The target is barrier-to-autointegration factor.

Target sequence: MSSTSQKHRDFVAEPMGEKPVGSLAGIGDVLGRKLEEKGFDKAYVVLGQFLVLRKDEELFREWLKETCGANAKQSRDCSGCLREWCDAFL

Starting nanobody, numbered sequentially along the chain: QVQLVETGGGLVQPGGSLRLSCTASGFTDDIGLATWYRQAPGKQRELVAVIISPNDAENYTDSVRGRFTISRDNTKNMVYLQMNSLKPEDTAVYYCNVDADGSWGQGTQVTVSS

Co-folded model of the target and the binder:
Amino acid sequence: MSSTSQKHRDFVAEPMGEKPVGSLAGIGDVLGRKLEEKGFDKAYVVLGQFLVLRKDEELFREWLKETCGANAKQSRDCSGCLREWCDAFL
Amino acid sequence: QVQLVETGGGLVQPGGSLRLSCTASGFTDDIGLATWYRQAPGKQRELVAVIISPNDAENYTDSVRGRFTISRDNTKNMVYLQMNSLKPEDTAVYYCNVDADGSWGQGTQVTVSS
């Protein structure tokens, strides 16, 4: 059983709205700034990339690593957060 | 408050074309994420097409790839789905969504039948 962070629980508890990318589990200030530099400033644009990859979590984690340097834990946290959000709201 | 209105559906013969439109009102910013979903009777709503703003990356479910094209016009707050070479299995109610908003419109019915 993997633990779920408070950041993850907060994110999936409600529609994401205009939340910044740093609201996603696994995405702190450093990764967030790198994503913002490439135009991924809102959580919903990162969700969009997840959807472009057809919710393939392995491909998404690879993209995240290449795009902002996320490590294995950060990328798993982010992909799991997005998947759970999609299950709840899409 | 975002409001989504889908139009452009109708009855068309196999091999025909339709262009769906989605008007998104209540936005103050450009559309950053646009999606089309469809739901056939008795089935789950499925993602059909997606486009995002940073790089205009787009993708489609396998059954429509090469036949459908998603696009957006931020000057009009519009999202489009061009549907070519329509098949009976494309029959469904089509829904758009913008910026992962929690609201859904009523959708537009597409019926492909001889």
């Amino acid at each position: 059983m993997s633990s779920t962070s408070q950041k993850h629980r907060d994110f999936v508890a409600e529609p994401m709205g205009e939340k910044p990318v740093g609201s996603l589990a696994g995405i702190g200030d450093v990764l967030g700034r790198k994503l913002e530099e490439k135009g991924f400033d809102k959580a919903y644009v990162v969700l969009g990339q997840f959807l472009v990859l057809r919710k393939d979590e392995e491909l998404f984690r690879e993209w995240l690593k290449e795009t902002c340097g996320a490590n294995a834990k950060q990328s798993r946290d982010c992909s799991g957060c997005l998947r759970e959000w999609c299950d709840a709201f899409l | 408050q975002v409001q989504l209105v889908e139009t452009g559906g109708g009855l068309v013969q196999p091999g025909g074309s339709l262009r769906l439109s989605c008007t998104a009102s209540g936005f103050t910013d450009d559309i950053g994420l646009a999606t089309w979903y469809r739901q056939a009777p008795g089935k789950q709503r499925e993602l059909v097409a997606v486009i995002i703003s940073p790089n205009d990356a787009e993708n489609y479910t396998d059954s429509v790839r090469g036949r459908f094209t998603i696009s957006r016009d931020n000057t009009k707050n519009m999202v489009y789905l061009q549907m070519n070479s329509l098949k009976p299995e494309d029959t469904a109610v089509y829904y758009c969504n913008v910026d992962a908003d929690g609201s859904w419109g009523q959708g537009t019915q597409v019926t492909v039948s001889s």

All structures and binding effects here are model predictions, and experiments might show something different.

## Mutant 1

What is modeled here is G32->Y with I52->Q, and the pair appears to impair binding severely. In the parent, the starting nanobody, G32 in CDR1 only grazes target Y44, while I52 in CDR2 packs against target F40, G48, Q49 and V52. The mutant cannot be placed reliably on the target. A polar amide may suit that largely nonpolar patch poorly, or tyrosine may crowd position 32.

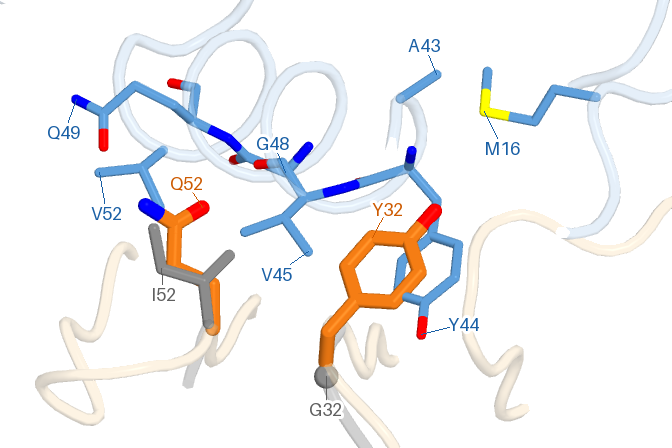
I52->Q and G32->Y laid onto the parent's pose near target Y44, G48 and V52, with old side chains gray, new ones orange and target residues blue. Throughout, dashed lines are the polar contacts of just the one model drawn; some don't hold up in repeat predictions, and the text doesn't count them.

## Mutant 2

The predicted effect of G32->M with N59->Q, judged against the parent, is a reduction in binding. Methionine packs on target Y44 and V45, which glycine could not do. In CDR2, Q59 keeps asparagine's hydrogen bond to the backbone of target V52 and its packing on V52 and R54. Binder N55 also gains a hydrogen bond to target Q49. These contacts do not explain the decline.

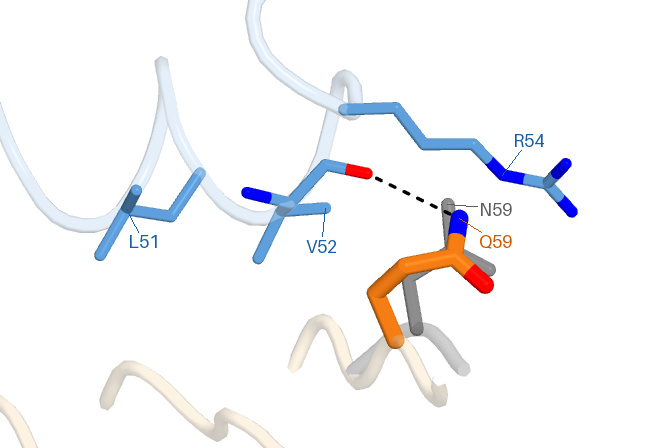
N59->Q beside target L51, V52 and R54.

## Mutant 3

The binder bearing N59->S is predicted to engage the target less tightly than the parent does. Serine still packs on target V52 and hydrogen-bonds to its backbone, but no longer packs on target R54. That loss may matter, although Q59 kept this contact in a mutant that also declined. Asparagine's particular length and shape may be what fits.

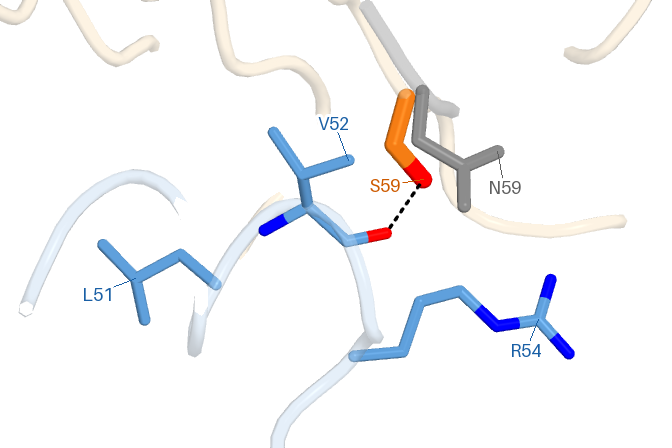
N59->S beside target L51, V52 and R54.

## Mutant 4

When it comes to V50->H with P54->Y, predicted binding gets much worse. In the parent's CDR2, V50 rests on target L51 and V52, and P54 on target G39, F40 and V45. The model finds no dependable arrangement for the mutant. Both mutations put larger, more polar rings where compact side chains sat, so either could plausibly disrupt the fit.

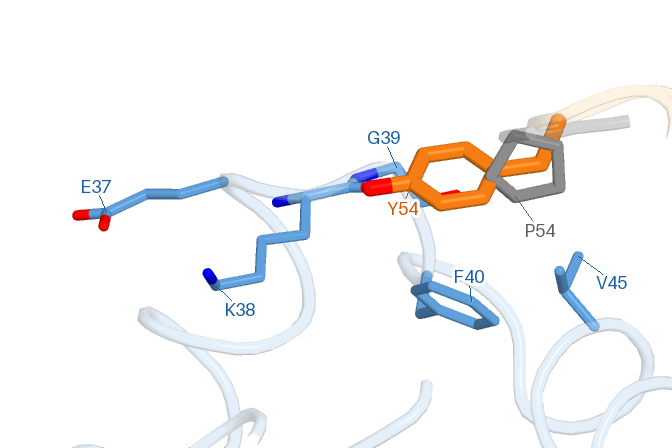
P54->Y laid onto the parent's pose near target G39, F40 and V45.

## Mutant 5

Modeled next is N55->S with N59->L, which appears to weaken binding greatly. The parent's N55, in CDR2, only brushes target Q49, whereas N59 hydrogen-bonds to the backbone of target V52. How the mutant sits is uncertain. Leucine's side chain cannot form hydrogen bonds, a possible cause, but the serine may contribute too.

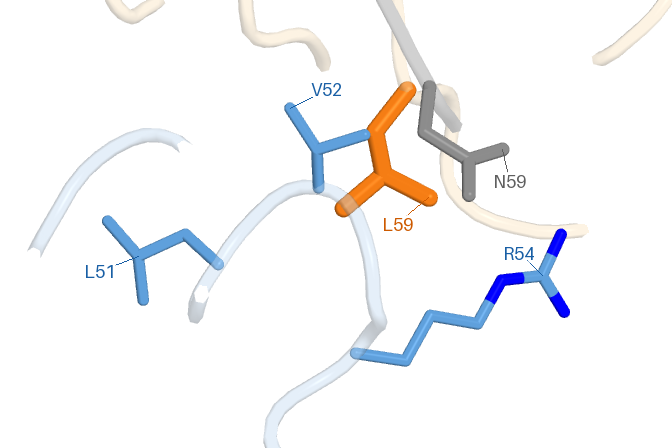
N59->L near target L51, V52 and R54.

## Mutant 6

The computed effect of N55->F with A57->G is a large reduction in binding. Phenylalanine trades a faint contact with target Q49 for packing on target G39 and F40. Glycine, lacking alanine's methyl group, nearly loses touch with target V52. Binder I52 also loses target V52, and binder P54 loses target F40. The new ring seemingly fails to compensate for looser packing across CDR2.

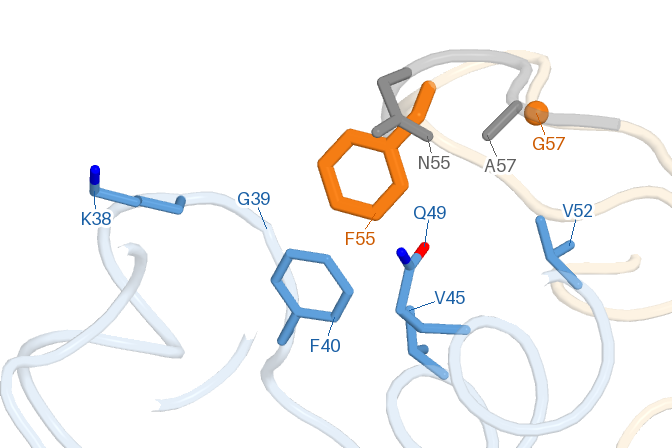
N55->F and A57->G near target G39, F40, Q49 and V52.

## Mutant 7

The binder bearing V50->L and D99->E is expected to engage the target far less tightly than the parent does. Leucine packs on target L51 and V52, as valine did. In CDR3, glutamate keeps aspartate's packing on target Y44 and adds a hydrogen bond to it, but remains a negative charge near target E18. The contacts leave so large a drop unexplained. Even conservative mutations can be costly.

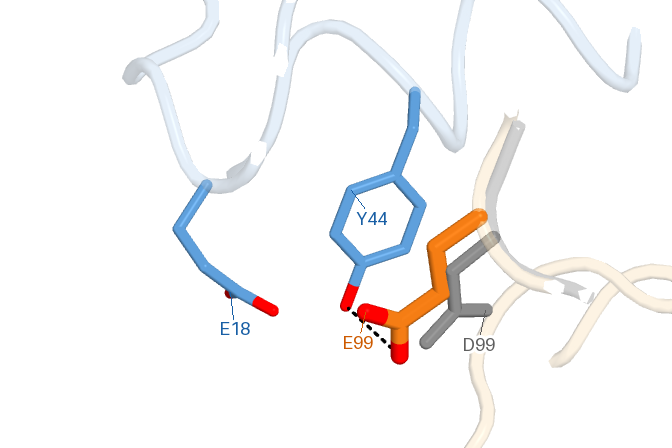
D99->E beside target E18 and Y44.

## Mutant 8

With I52->L and P54->V, predicted binding gets better. Leucine retains isoleucine's packing on target G48 and Q49 but gives up target F40 and V52. Valine covers target G39, F40 and V45, just as proline did. Binder N55 gains a hydrogen bond to target Q49, and binder D29 no longer sits near the like charge of target E18. Meanwhile, binder L33 loses target L47, and binder A100 no longer packs on target W85.

Packing contacts are lost overall, so the benefit may come from how the loop settles once proline's backbone constraint is gone. Neither mutation can be credited alone. Both carry forward into the new parent.

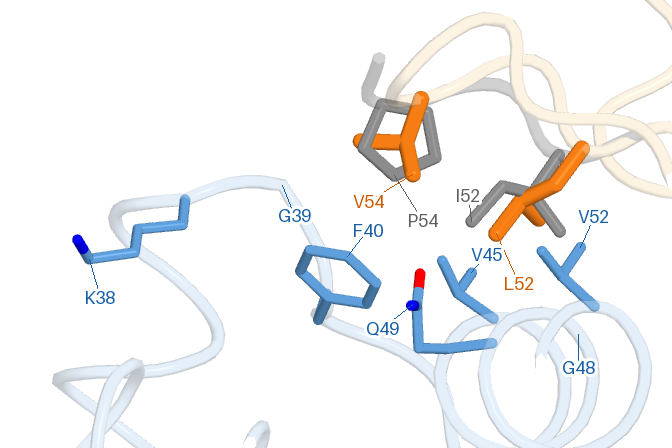
I52->L and P54->V against target G39, F40, V45, G48 and Q49.

## Mutant 9

The mutations modeled here are L52->F and N55->H, and they appear to impair binding severely. The parent's L52 lies on target G48 and Q49, and its N55 hydrogen-bonds to Q49. No trustworthy pose emerges for the mutant. Two rigid rings may be hard to accommodate around the same target glutamine.

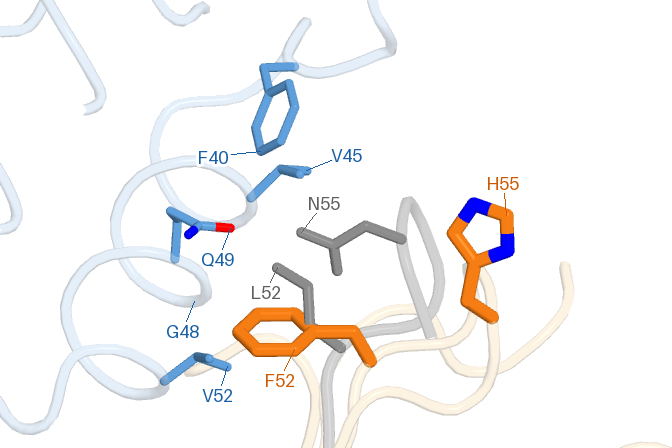
L52->F and N55->H laid onto the parent's pose near target G48, Q49 and V52.

## Mutant 10

The predicted effect of T35->K, judged against the parent, is a steep reduction in binding. T35, in CDR1, only skims target L51, and the model cannot settle on a placement for the mutant. A long, charged side chain probably fits badly beside this hydrophobic surface. A residue that makes little contact is not necessarily free to change.

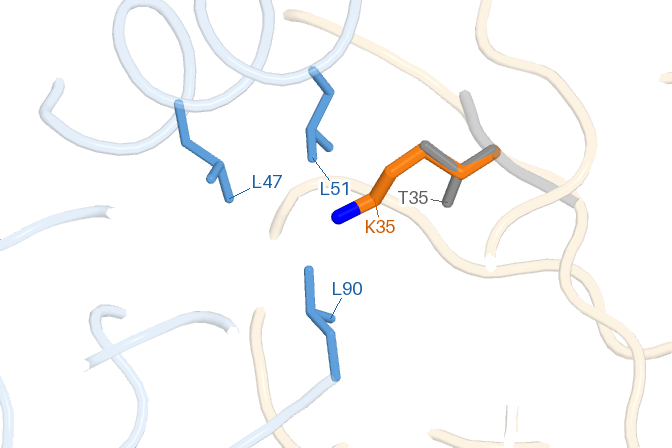
T35->K laid onto the parent's pose near target L47, L51 and L90.

## Mutant 11

The binder bearing L33->I is predicted to engage the target much less tightly than the parent does. Leucine, in CDR1, packs on target Y44 and G48, while isoleucine keeps only G48. Binder L47, in the framework, also loses target L51, and binder D99 loses a hydrogen bond that it makes to Y44 in this parent. The two isomers are similarly hydrophobic, so shape is the likely cause: isoleucine branches closer to the backbone.

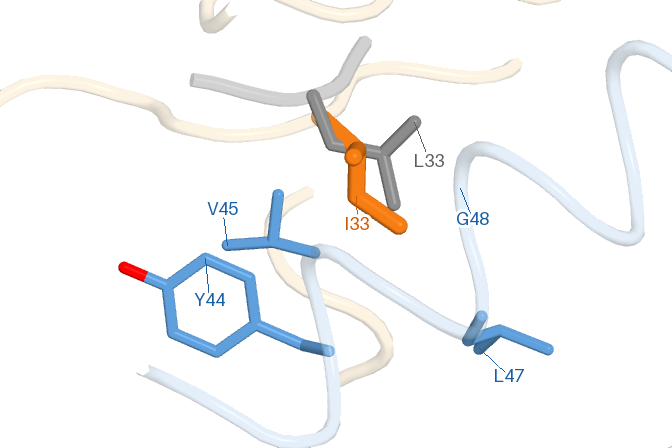
L33->I beside target Y44, V45, L47 and G48.

## Mutant 12

When it comes to G32->N, predicted binding gets better. Glycine has no consistent target contact in this parent, whereas asparagine both packs on target Y44 and hydrogen-bonds to it. Tyrosine offers an aromatic ring and a polar hydroxyl, and a short amide plausibly exploits both without the bulk of the tyrosine or methionine tried earlier. This mutant becomes the parent.

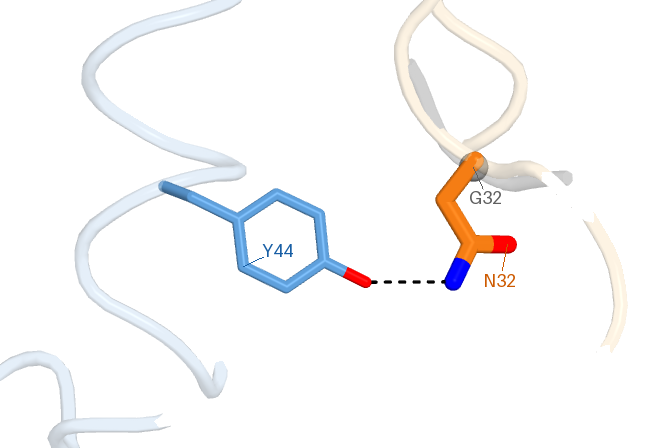
G32->N beside target Y44.

## Mutant 13

What is modeled in this case is D99->N with G102->K, and the pair appears to enhance binding. Asparagine preserves aspartate's hydrogen bond and packing with target Y44 while removing a negative charge near target E18. Lysine, also in CDR3, packs on target P15, where glycine had no steady contact. Binder D29 comes near E18 again.

Reduced repulsion at position 99 would agree with the poor result for the glutamate mutant, which kept the charge. The lysine may equally be responsible, however. Both mutations join the parent.

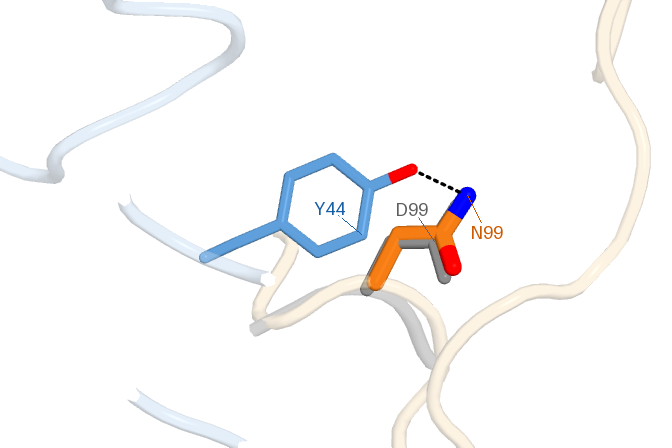
D99->N beside target Y44.

## Mutant 14

The computed effect of L52->F with A100->T is a sharp reduction in binding. In this parent, L52 packs on target V45, G48 and Q49, and phenylalanine adds target F40 and V52. In CDR3, threonine packs on target Y44 and L47, which alanine only grazed. However, binder N32 stops packing on Y44, and binder V54 loses target G39. The added bulk may displace well-seated neighbors.

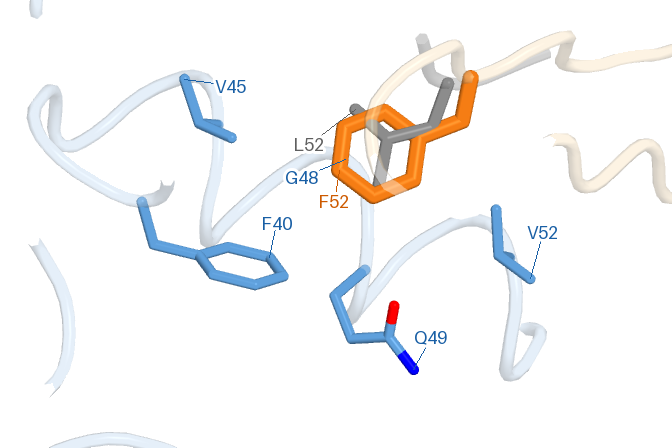
L52->F against target F40, V45, G48, Q49 and V52.

## Mutant 15

The binder bearing L52->N and V54->I is expected to engage the target far less tightly than the parent does. Asparagine hydrogen-bonds to the backbone of target V45 but, of leucine's packing partners, keeps only target G48. Isoleucine matches valine's contacts with target G39, F40 and V45. In the framework, binder W104 loses target L90. As with glutamine earlier, a polar residue at 52 may be a poor substitute for hydrophobic packing, though isoleucine's extra size could also matter.

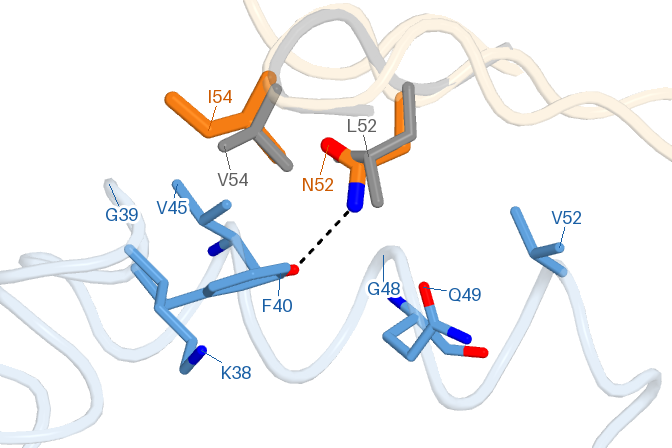
L52->N and V54->I near target G39, F40, V45 and G48.

## Mutant 16

With N32->L and L33->F, predicted binding gets much worse. Leucine at 32 still packs on target Y44 but forfeits the hydrogen bond. Phenylalanine at 33 keeps target Y44 and G48 and reaches target L47 and L51 as well. Elsewhere, binder L52 loses target V45, and binder W104 loses target L90. The missing bond, a shift caused by the larger ring, or both could be responsible.

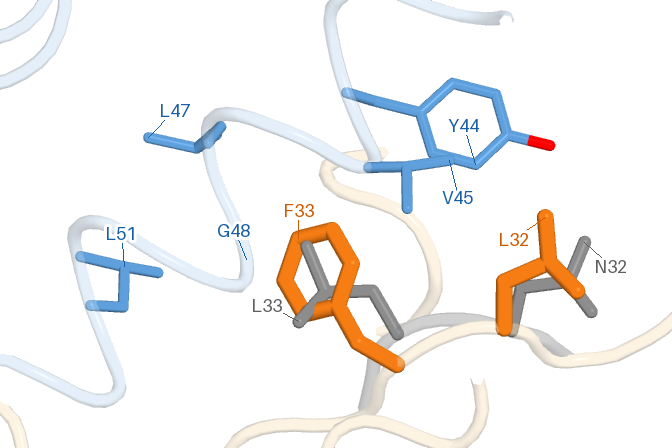
L33->F and N32->L near target Y44, L47, G48 and L51.

## The resulting design

The best design overall is mutant 13, which carries G32->N, I52->L, P54->V, D99->N and G102->K. It is predicted to bind far better than the starting nanobody, and its interface is modeled with confidence.

Final sequence: QVQLVETGGGLVQPGGSLRLSCTASGFTDDINLATWYRQAPGKQRELVAVILSVNDAENYTDSVRGRFTISRDNTKNMVYLQMNSLKPEDTAVYYCNVNADKSWGQGTQVTVSS

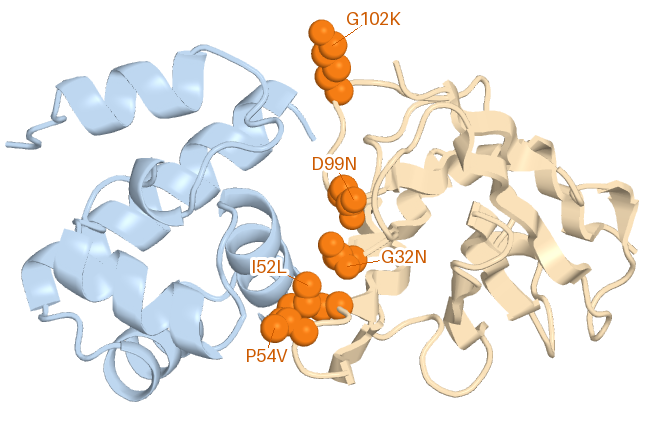
The whole final complex, with the target pale blue, the binder pale orange and side chains that differ from the start as orange spheres.

## What this target wants

The predictions favor a close fit along the target's helical surface from Y44 to V52. Target Y44 is best served by short amides at binder positions 32 and 99, each packing and hydrogen-bonding, together with leucine at 33. Of these mutations, only G32->N shows its benefit in isolation.

In CDR2, the favored side chains are modest and nonpolar: V50 on target L51 and V52, L52 over target V45, G48 and Q49, V54 on target G39, F40 and V45, and A57 on target V52. Asparagines at 55 and 59 supply hydrogen bonds to target Q49 and the V52 backbone. Around the edge, binder K102 rests on target P15. The framework, never mutated here, adds a salt bridge from D62 to target R54, L47 against target L51, and Y37, R45 and W104 around target L90.

The predictions argue against lysine at 35, isoleucine at 33 and shortening N59 to serine. More tentatively, since these come from paired mutations, they disfavor aromatic rings at the positions tried in CDR1 and CDR2, polar residues at 52, and an acid at 99 near target E18. Extra contacts often accompany weaker predicted binding, so check what a new side chain costs its neighbors.